Changes to a nanobody directed at MutS

The target was the DNA mismatch repair protein MutS from Spirochaetota.

Target sequence: MRFSSSGRVRVDEPGVFRIEPGEELDLHHFSPRDAKNLVVDFIDDARAKGLARVRIVHGRGRSVLKSITLAALAAHPAVLSFHDDKANWGATIVHINIDK

Starting nanobody (VHH), numbered sequentially along the chain: QVQLVESGGGLVQAGGSLTLSCVASGRTSGLSVMGWFRQAPGKEREFVAAIYLRIGVTNYADSVKGRFTISRDDAKNTVYLQMNSLKPEETAVYYCAARLFGSGFNDPESYDYWGQGTQVTVSS

Modelled complex:
């Protein structure tokens, strides 16, 4: 069950369509000390490419990578909102202001 | 448009060292990542190393960690690959690649520009 042609997906309870993120940053390749800079750089690049929605993979639970990621997103002026990826609890979906 | 020109390839004995260079020219201000890939005959192009140009973060294929070092000289728009303790199985054409915007580093399809390659031959 991926996407349907309507605006909502109705798989029993979750009838919401899901739009694939345009780009993904996977932080598990990197040291936590680099995570903040990678997140900021990634959001700046996504905005420049006109990508309104991206995914950041940081790991599940109370990981250090997740904590650093969420703090960087909260501080980034181009980030409109972010939330857990329901399909992957180790990732965060980020909505980016690509207007002006 | 960006042009990439590799140099520094050649013949070296196993255990030896080489330094590859990649000079970027043209409209380079938007580049986010530069990297090195290699392709042995009959094989797919594989990731070797990458550097995020604005922040200096690097990443390496597991097979080369500790032996290869990627670095940059921003004044010369040049990225280097220092290759130490070379093995015969590392004989390949080495390609420089560059990406406009974005964070992908280890997938060849993520890169927008490619050099023509430089041959590295490691004799046993």

Every structure and binding outcome described here was computed rather than measured.

The first design made the change T58→V in the nanobody's CDR2, where the threonine only grazed target F30. The change was predicted to weaken binding, and the starting sequence remained the incumbent. No reliable complex emerged, and so marginal a contact did not explain the loss.

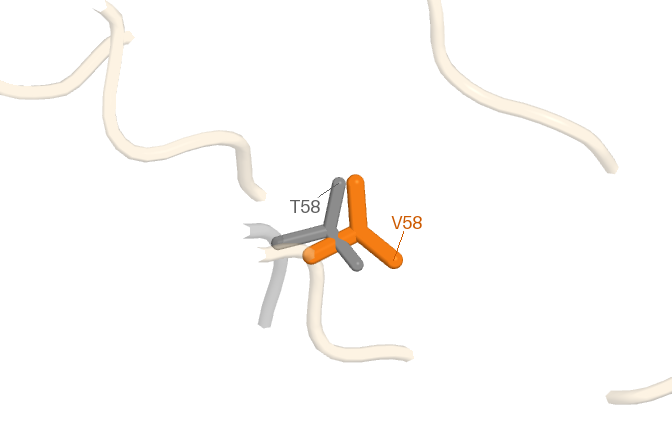
T58→V, with the old side chain in gray and the new in orange; target residues, blue in close-ups, were too distant to be drawn here. Dashes in these pictures mark polar contacts in a single prediction; only those that persist from model to model count as bonds in the text.

Design 2 introduced G102→K in CDR3, where the glycine backbone hydrogen-bonded to D45 on a target helix. Predicted binding weakened sharply, and the change was dropped. The nanobody could not be placed with confidence. Although lysine complements aspartate in charge, its long side chain may not have fitted so close to the helix.

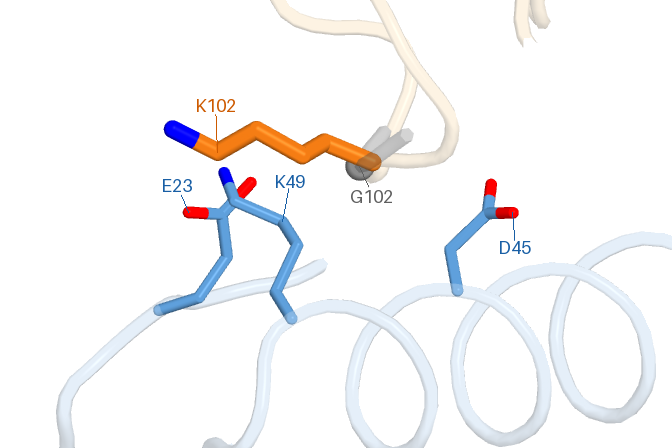
G102→K laid onto the incumbent's pose, with target E23, D45 and K49.

In design 3, V57→Y replaced a CDR2 valine that lay against target F30, D34 and L38. This was predicted to weaken binding greatly and was not kept. The binding mode became uncertain, possibly because a largely hydrophobic spot that suited valine could not hold an aromatic ring.

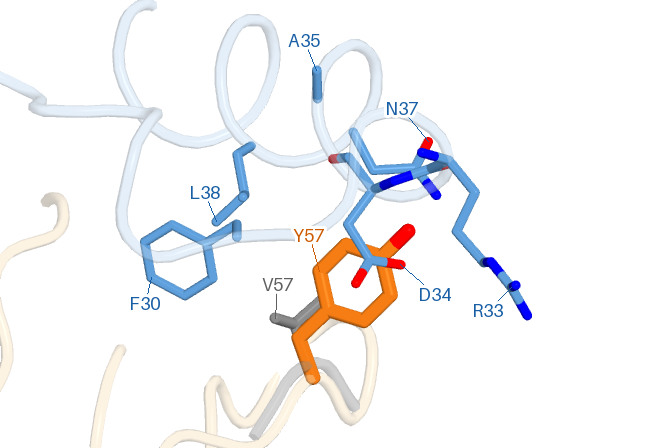
V57→Y laid onto the incumbent's pose, with target residues including F30, D34 and L38.

Design 4 combined N59→R + S103→D. In CDR2, N59 hydrogen-bonded to the backbone of target H29 and touched F30, while S103 in CDR3 rested on target L25 and F42. The pair was predicted to weaken binding severely, leaving the incumbent in place. No dependable pose was found. A lost hydrogen bond or a charge beside hydrophobic residues could each have been responsible.

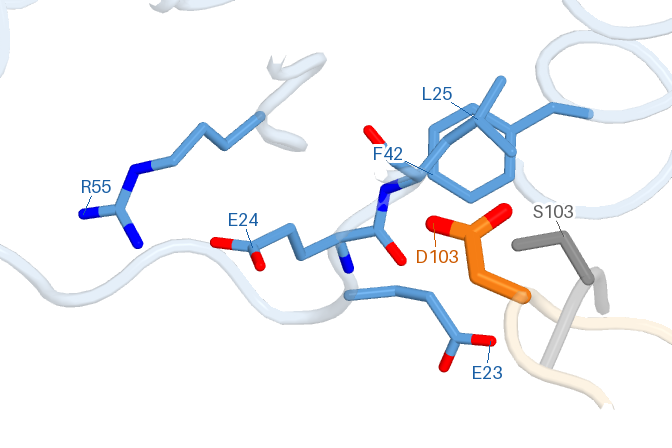
S103→D laid onto the incumbent's pose, with target E23, E24, L25, F42 and R55.

Design 5 carried S32→N + Y52→V. S32 in CDR1 just reached target D45, and Y52 in CDR2 leaned on target F30 and L38. Binding was predicted to weaken, so neither change was retained. The new contacts could not be established. Valine may have covered less hydrophobic surface than tyrosine, but the asparagine could also have contributed.

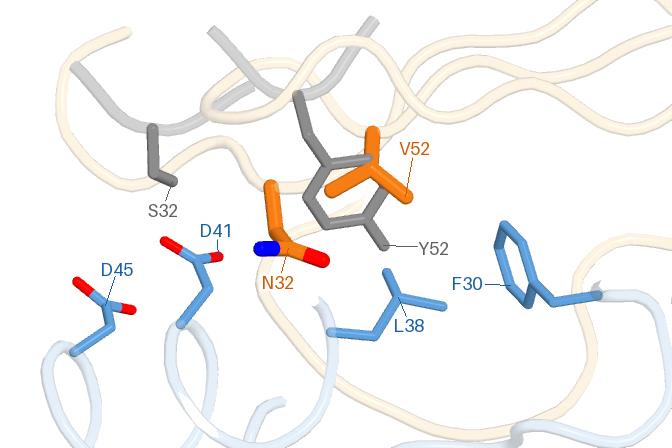
S32→N + Y52→V, with target F30, L38, D41 and D45.

Design 6 made two CDR3 changes, R99→K + G104→S. R99 formed a salt bridge with target E23 but also sat near the like charge of target K49, whereas G104 had no consistent contact. The pair was predicted to strengthen binding, and this design became the incumbent. Neither new residue steadily touched the target, but nanobody S103 now met target G22 and hydrogen-bonded to its backbone. Reduced repulsion or a resettled loop may have helped, although neither change was tested alone.

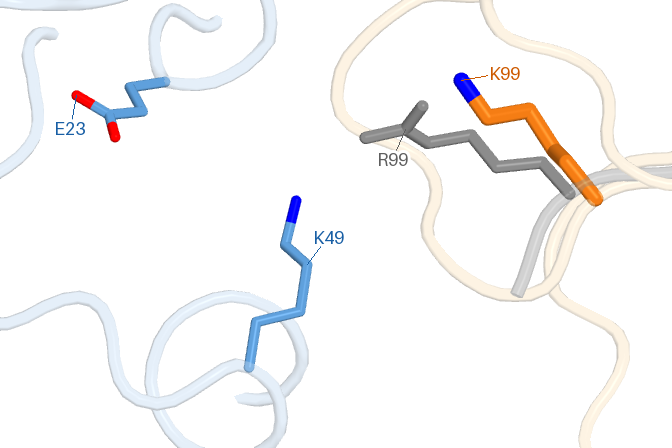
R99→K, with target E23 and K49.

In design 7, F101→K replaced a CDR3 ring that lay across target D45 and K49. The computed result was much weaker binding, and phenylalanine stayed. No convincing complex formed. Lysine probably gave up broad nonpolar contact with the helix while bringing a positive charge near target K49.

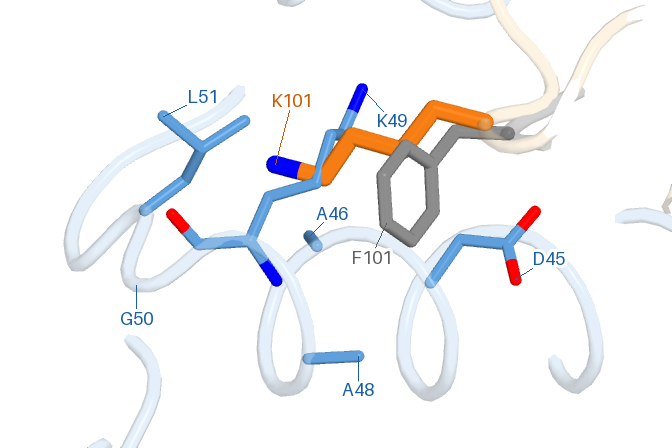
F101→K laid onto the incumbent's pose, with target residues including D45, A46, K49 and L51.

Design 8 applied Y52→Q to the CDR2 tyrosine that covered target F30 and L38. It was predicted to weaken binding markedly and was discarded. The pose was unresolved, but the result suggested that a flexible polar amide could not stand in for a ring on this hydrophobic patch.

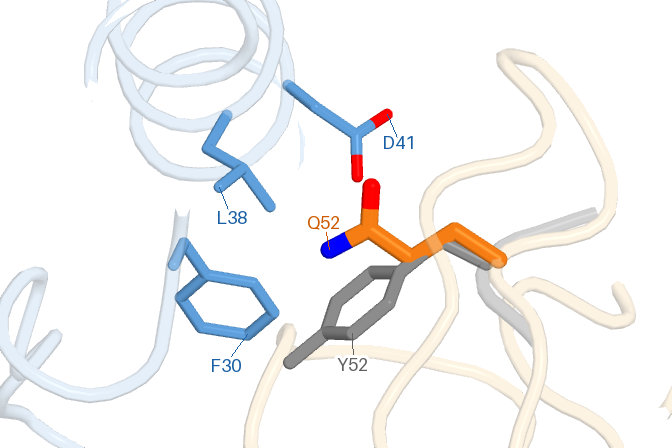
Y52→Q laid onto the incumbent's pose, with target F30, L38 and D41.

Design 9, Y52→P + F101→W, altered both of those rings, the first adjoining target F30 and L38 and the second target D45 and K49. A large weakening of binding was predicted, and the incumbent stood. Without a trustworthy pose, the cause remained open: proline may have removed contact and distorted CDR2, or tryptophan may have been too bulky.

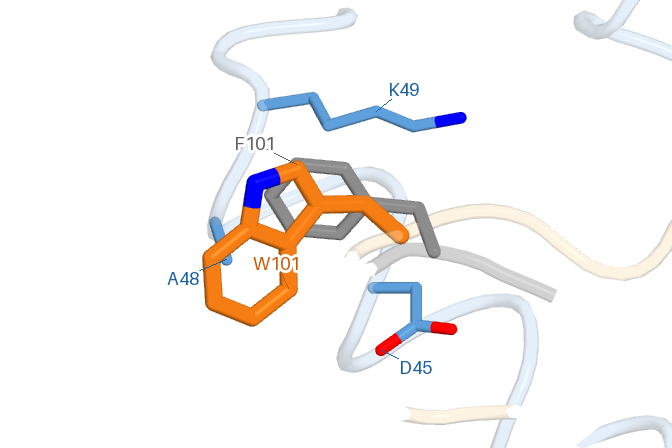
F101→W laid onto the incumbent's pose, with target D45, A48 and K49.

Design 10 tested S103→K, replacing the serine that hydrogen-bonded to the target G22 backbone and touched G22 and F42. The change was predicted to weaken binding substantially and was set aside. No clear binding mode remained. A long, charged side chain was probably hard to accommodate beside target F42.

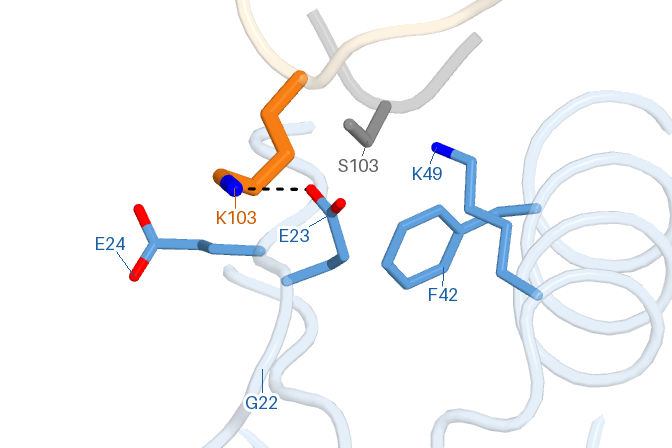
S103→K, with target G22, E23, E24, F42 and K49.

In design 11, F105→W enlarged the CDR3 ring that met H29 and F30 in a target loop. Predicted binding was far weaker, so F105 was retained. The variant could not be positioned reliably. Since both residues are aromatic, size or shape was the likelier problem.

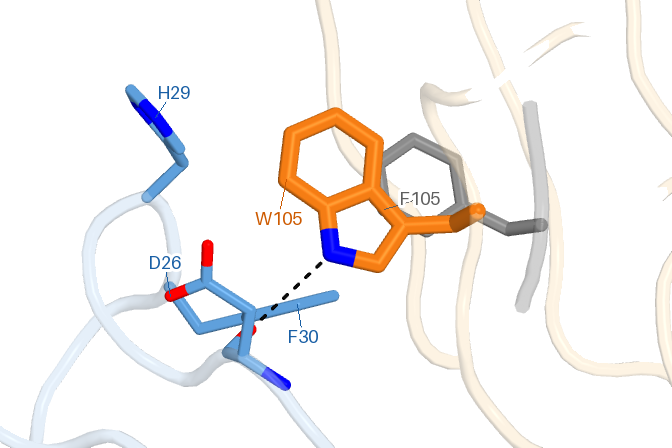
F105→W, with target D26, H29 and F30.

Design 12 paired G102→K + S103→D. In the incumbent, G102 only brushed target D45, while S103 bonded to target G22 and touched F42. Together the changes were predicted to weaken binding greatly, and both were rejected. The geometry was uncertain. The lysine had already been unfavorable alone, so it may have sufficed, and the aspartate's share was unknown.

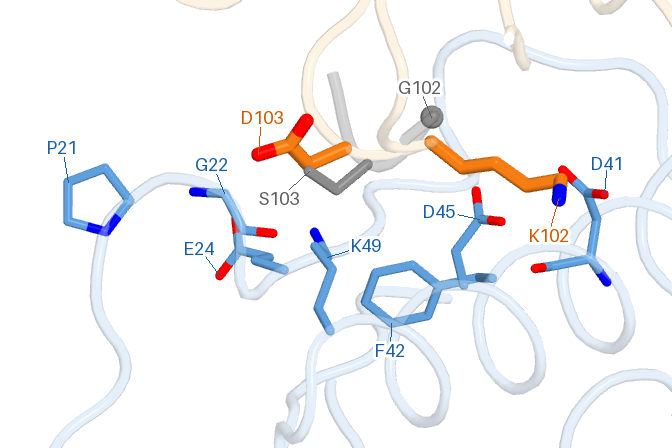
G102→K + S103→D laid onto the incumbent's pose, with target residues including G22, E24, F42 and D45.

Design 13 comprised I55→K + S103→A. I55 in CDR2 sat against target N37, L38 and D41, and S103 again adjoined target G22 and F42. Binding was predicted to weaken steeply, and the incumbent was unchanged. No credible pose was obtained. Lysine may have spoiled hydrophobic contact with target L38, but its effect could not be separated from the alanine's.

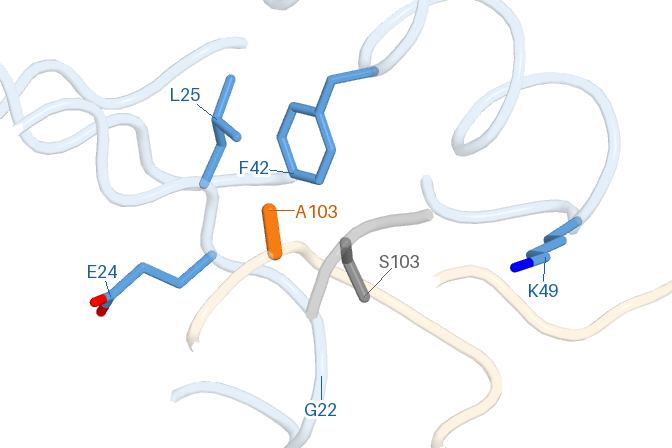
S103→A, with target G22, E24, L25, F42 and K49.

Design 14, S103→G, removed the side chain from the residue that bonded to target G22 and touched F42. This was predicted to strengthen binding and was carried forward. G103 only skimmed target E24, L25 and F42. Elsewhere, the backbone of nanobody G30 gained a hydrogen bond to target K49, and nanobody R54 settled against target D45, though near the like charge of K49. Glycine's small size or flexibility may have let the loops seat better.

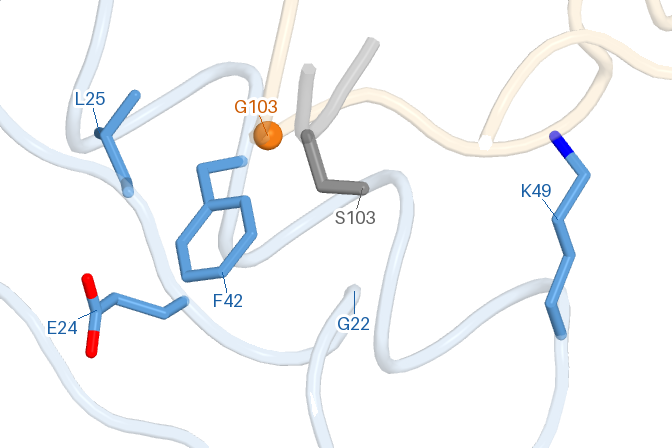
S103→G, with target G22, E24, L25, F42 and K49.

In design 15, G102→S replaced a glycine whose backbone was once more hydrogen-bonded to target D45. Stronger binding was predicted, making this the incumbent. S102 kept the backbone bond, rested against D45 and formed a further hydrogen bond to it. A short hydroxyl side chain apparently could engage the carboxylate where lysine had not been tolerated.

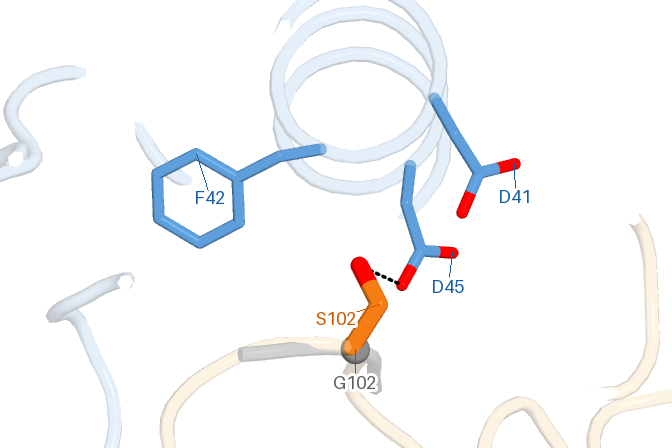
G102→S, with target D41, F42 and D45.

Design 16 introduced L100→D in CDR3, where the leucine backbone hydrogen-bonded to target K49. The change was predicted to strengthen binding and was adopted. D100 kept the same bond, so no new contact explained the gain. General attraction to the lysine's positive charge was plausible, although no salt bridge appeared.

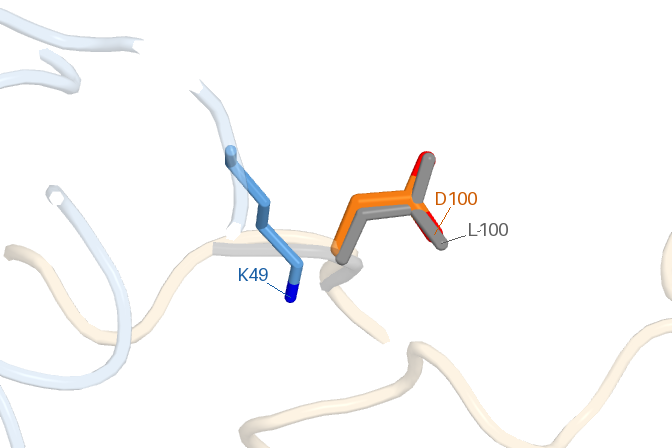
L100→D, with target K49.

Design 17 made the change S32→T in CDR1, where the serine by now hydrogen-bonded to target D45 and K49. It was predicted to weaken binding sharply and was not kept. T32 scarcely reached either residue. Nanobody G30 also lost its bond to target K49, while nanobody R54 and F101 lost close contact with target D45 and E23, respectively. The added methyl group may have displaced several loops from the target.

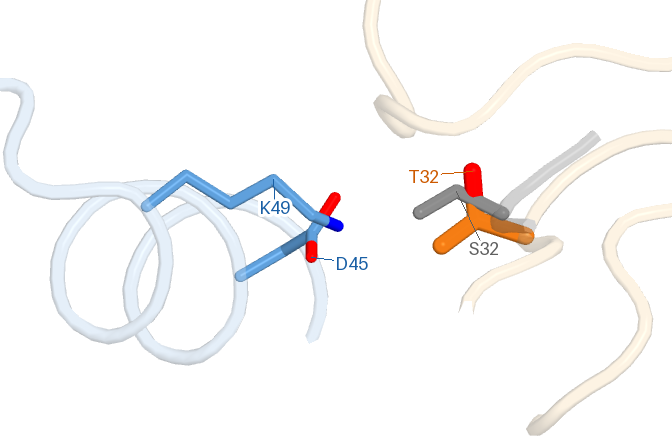
S32→T, with target D45 and K49.

The best overall was design 16, carrying R99→K + L100→D + G102→S + S103→G + G104→S, all in CDR3. Its interface was modelled with confidence, and it was predicted to bind far more strongly than the starting nanobody.

Final sequence: QVQLVESGGGLVQAGGSLTLSCVASGRTSGLSVMGWFRQAPGKEREFVAAIYLRIGVTNYADSVKGRFTISRDDAKNTVYLQMNSLKPEETAVYYCAAKDFSGSFNDPESYDYWGQGTQVTVSS

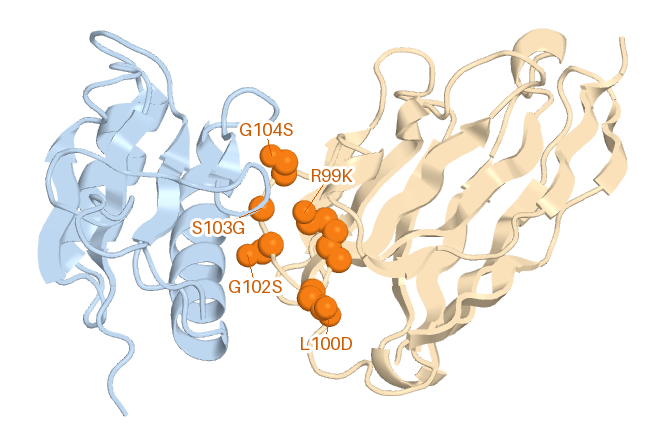
The final complex, with the target in pale blue, the nanobody in pale orange and side chains that differ from the start as orange spheres.

Taken together, the predictions favored a binder that covered the target surface around F30 and L38 with aromatic Y52 and F105 and aliphatic I55 and V57, and that laid F101 against target F42, D45, A46 and L51. Polar contacts centered on the target helix, where nanobody R54 formed salt bridges with D41 and D45, small hydroxyl residues at nanobody positions 32 and 102 bonded to D45, and nanobody S32 and the backbones of G30 and D100 held K49. Nanobody N59 and S104 bonded to the target backbone at H29 and E24, respectively. Within CDR3, the predictions preferred aspartate at 100, serine at 102 and glycine at 103, with K99 and S104 supported only as a pair. They disfavored lysine at 101, 102 or 103 despite the target's nearby acidic residues, loss of the ring at 52, and added bulk at 32, 57 or 105.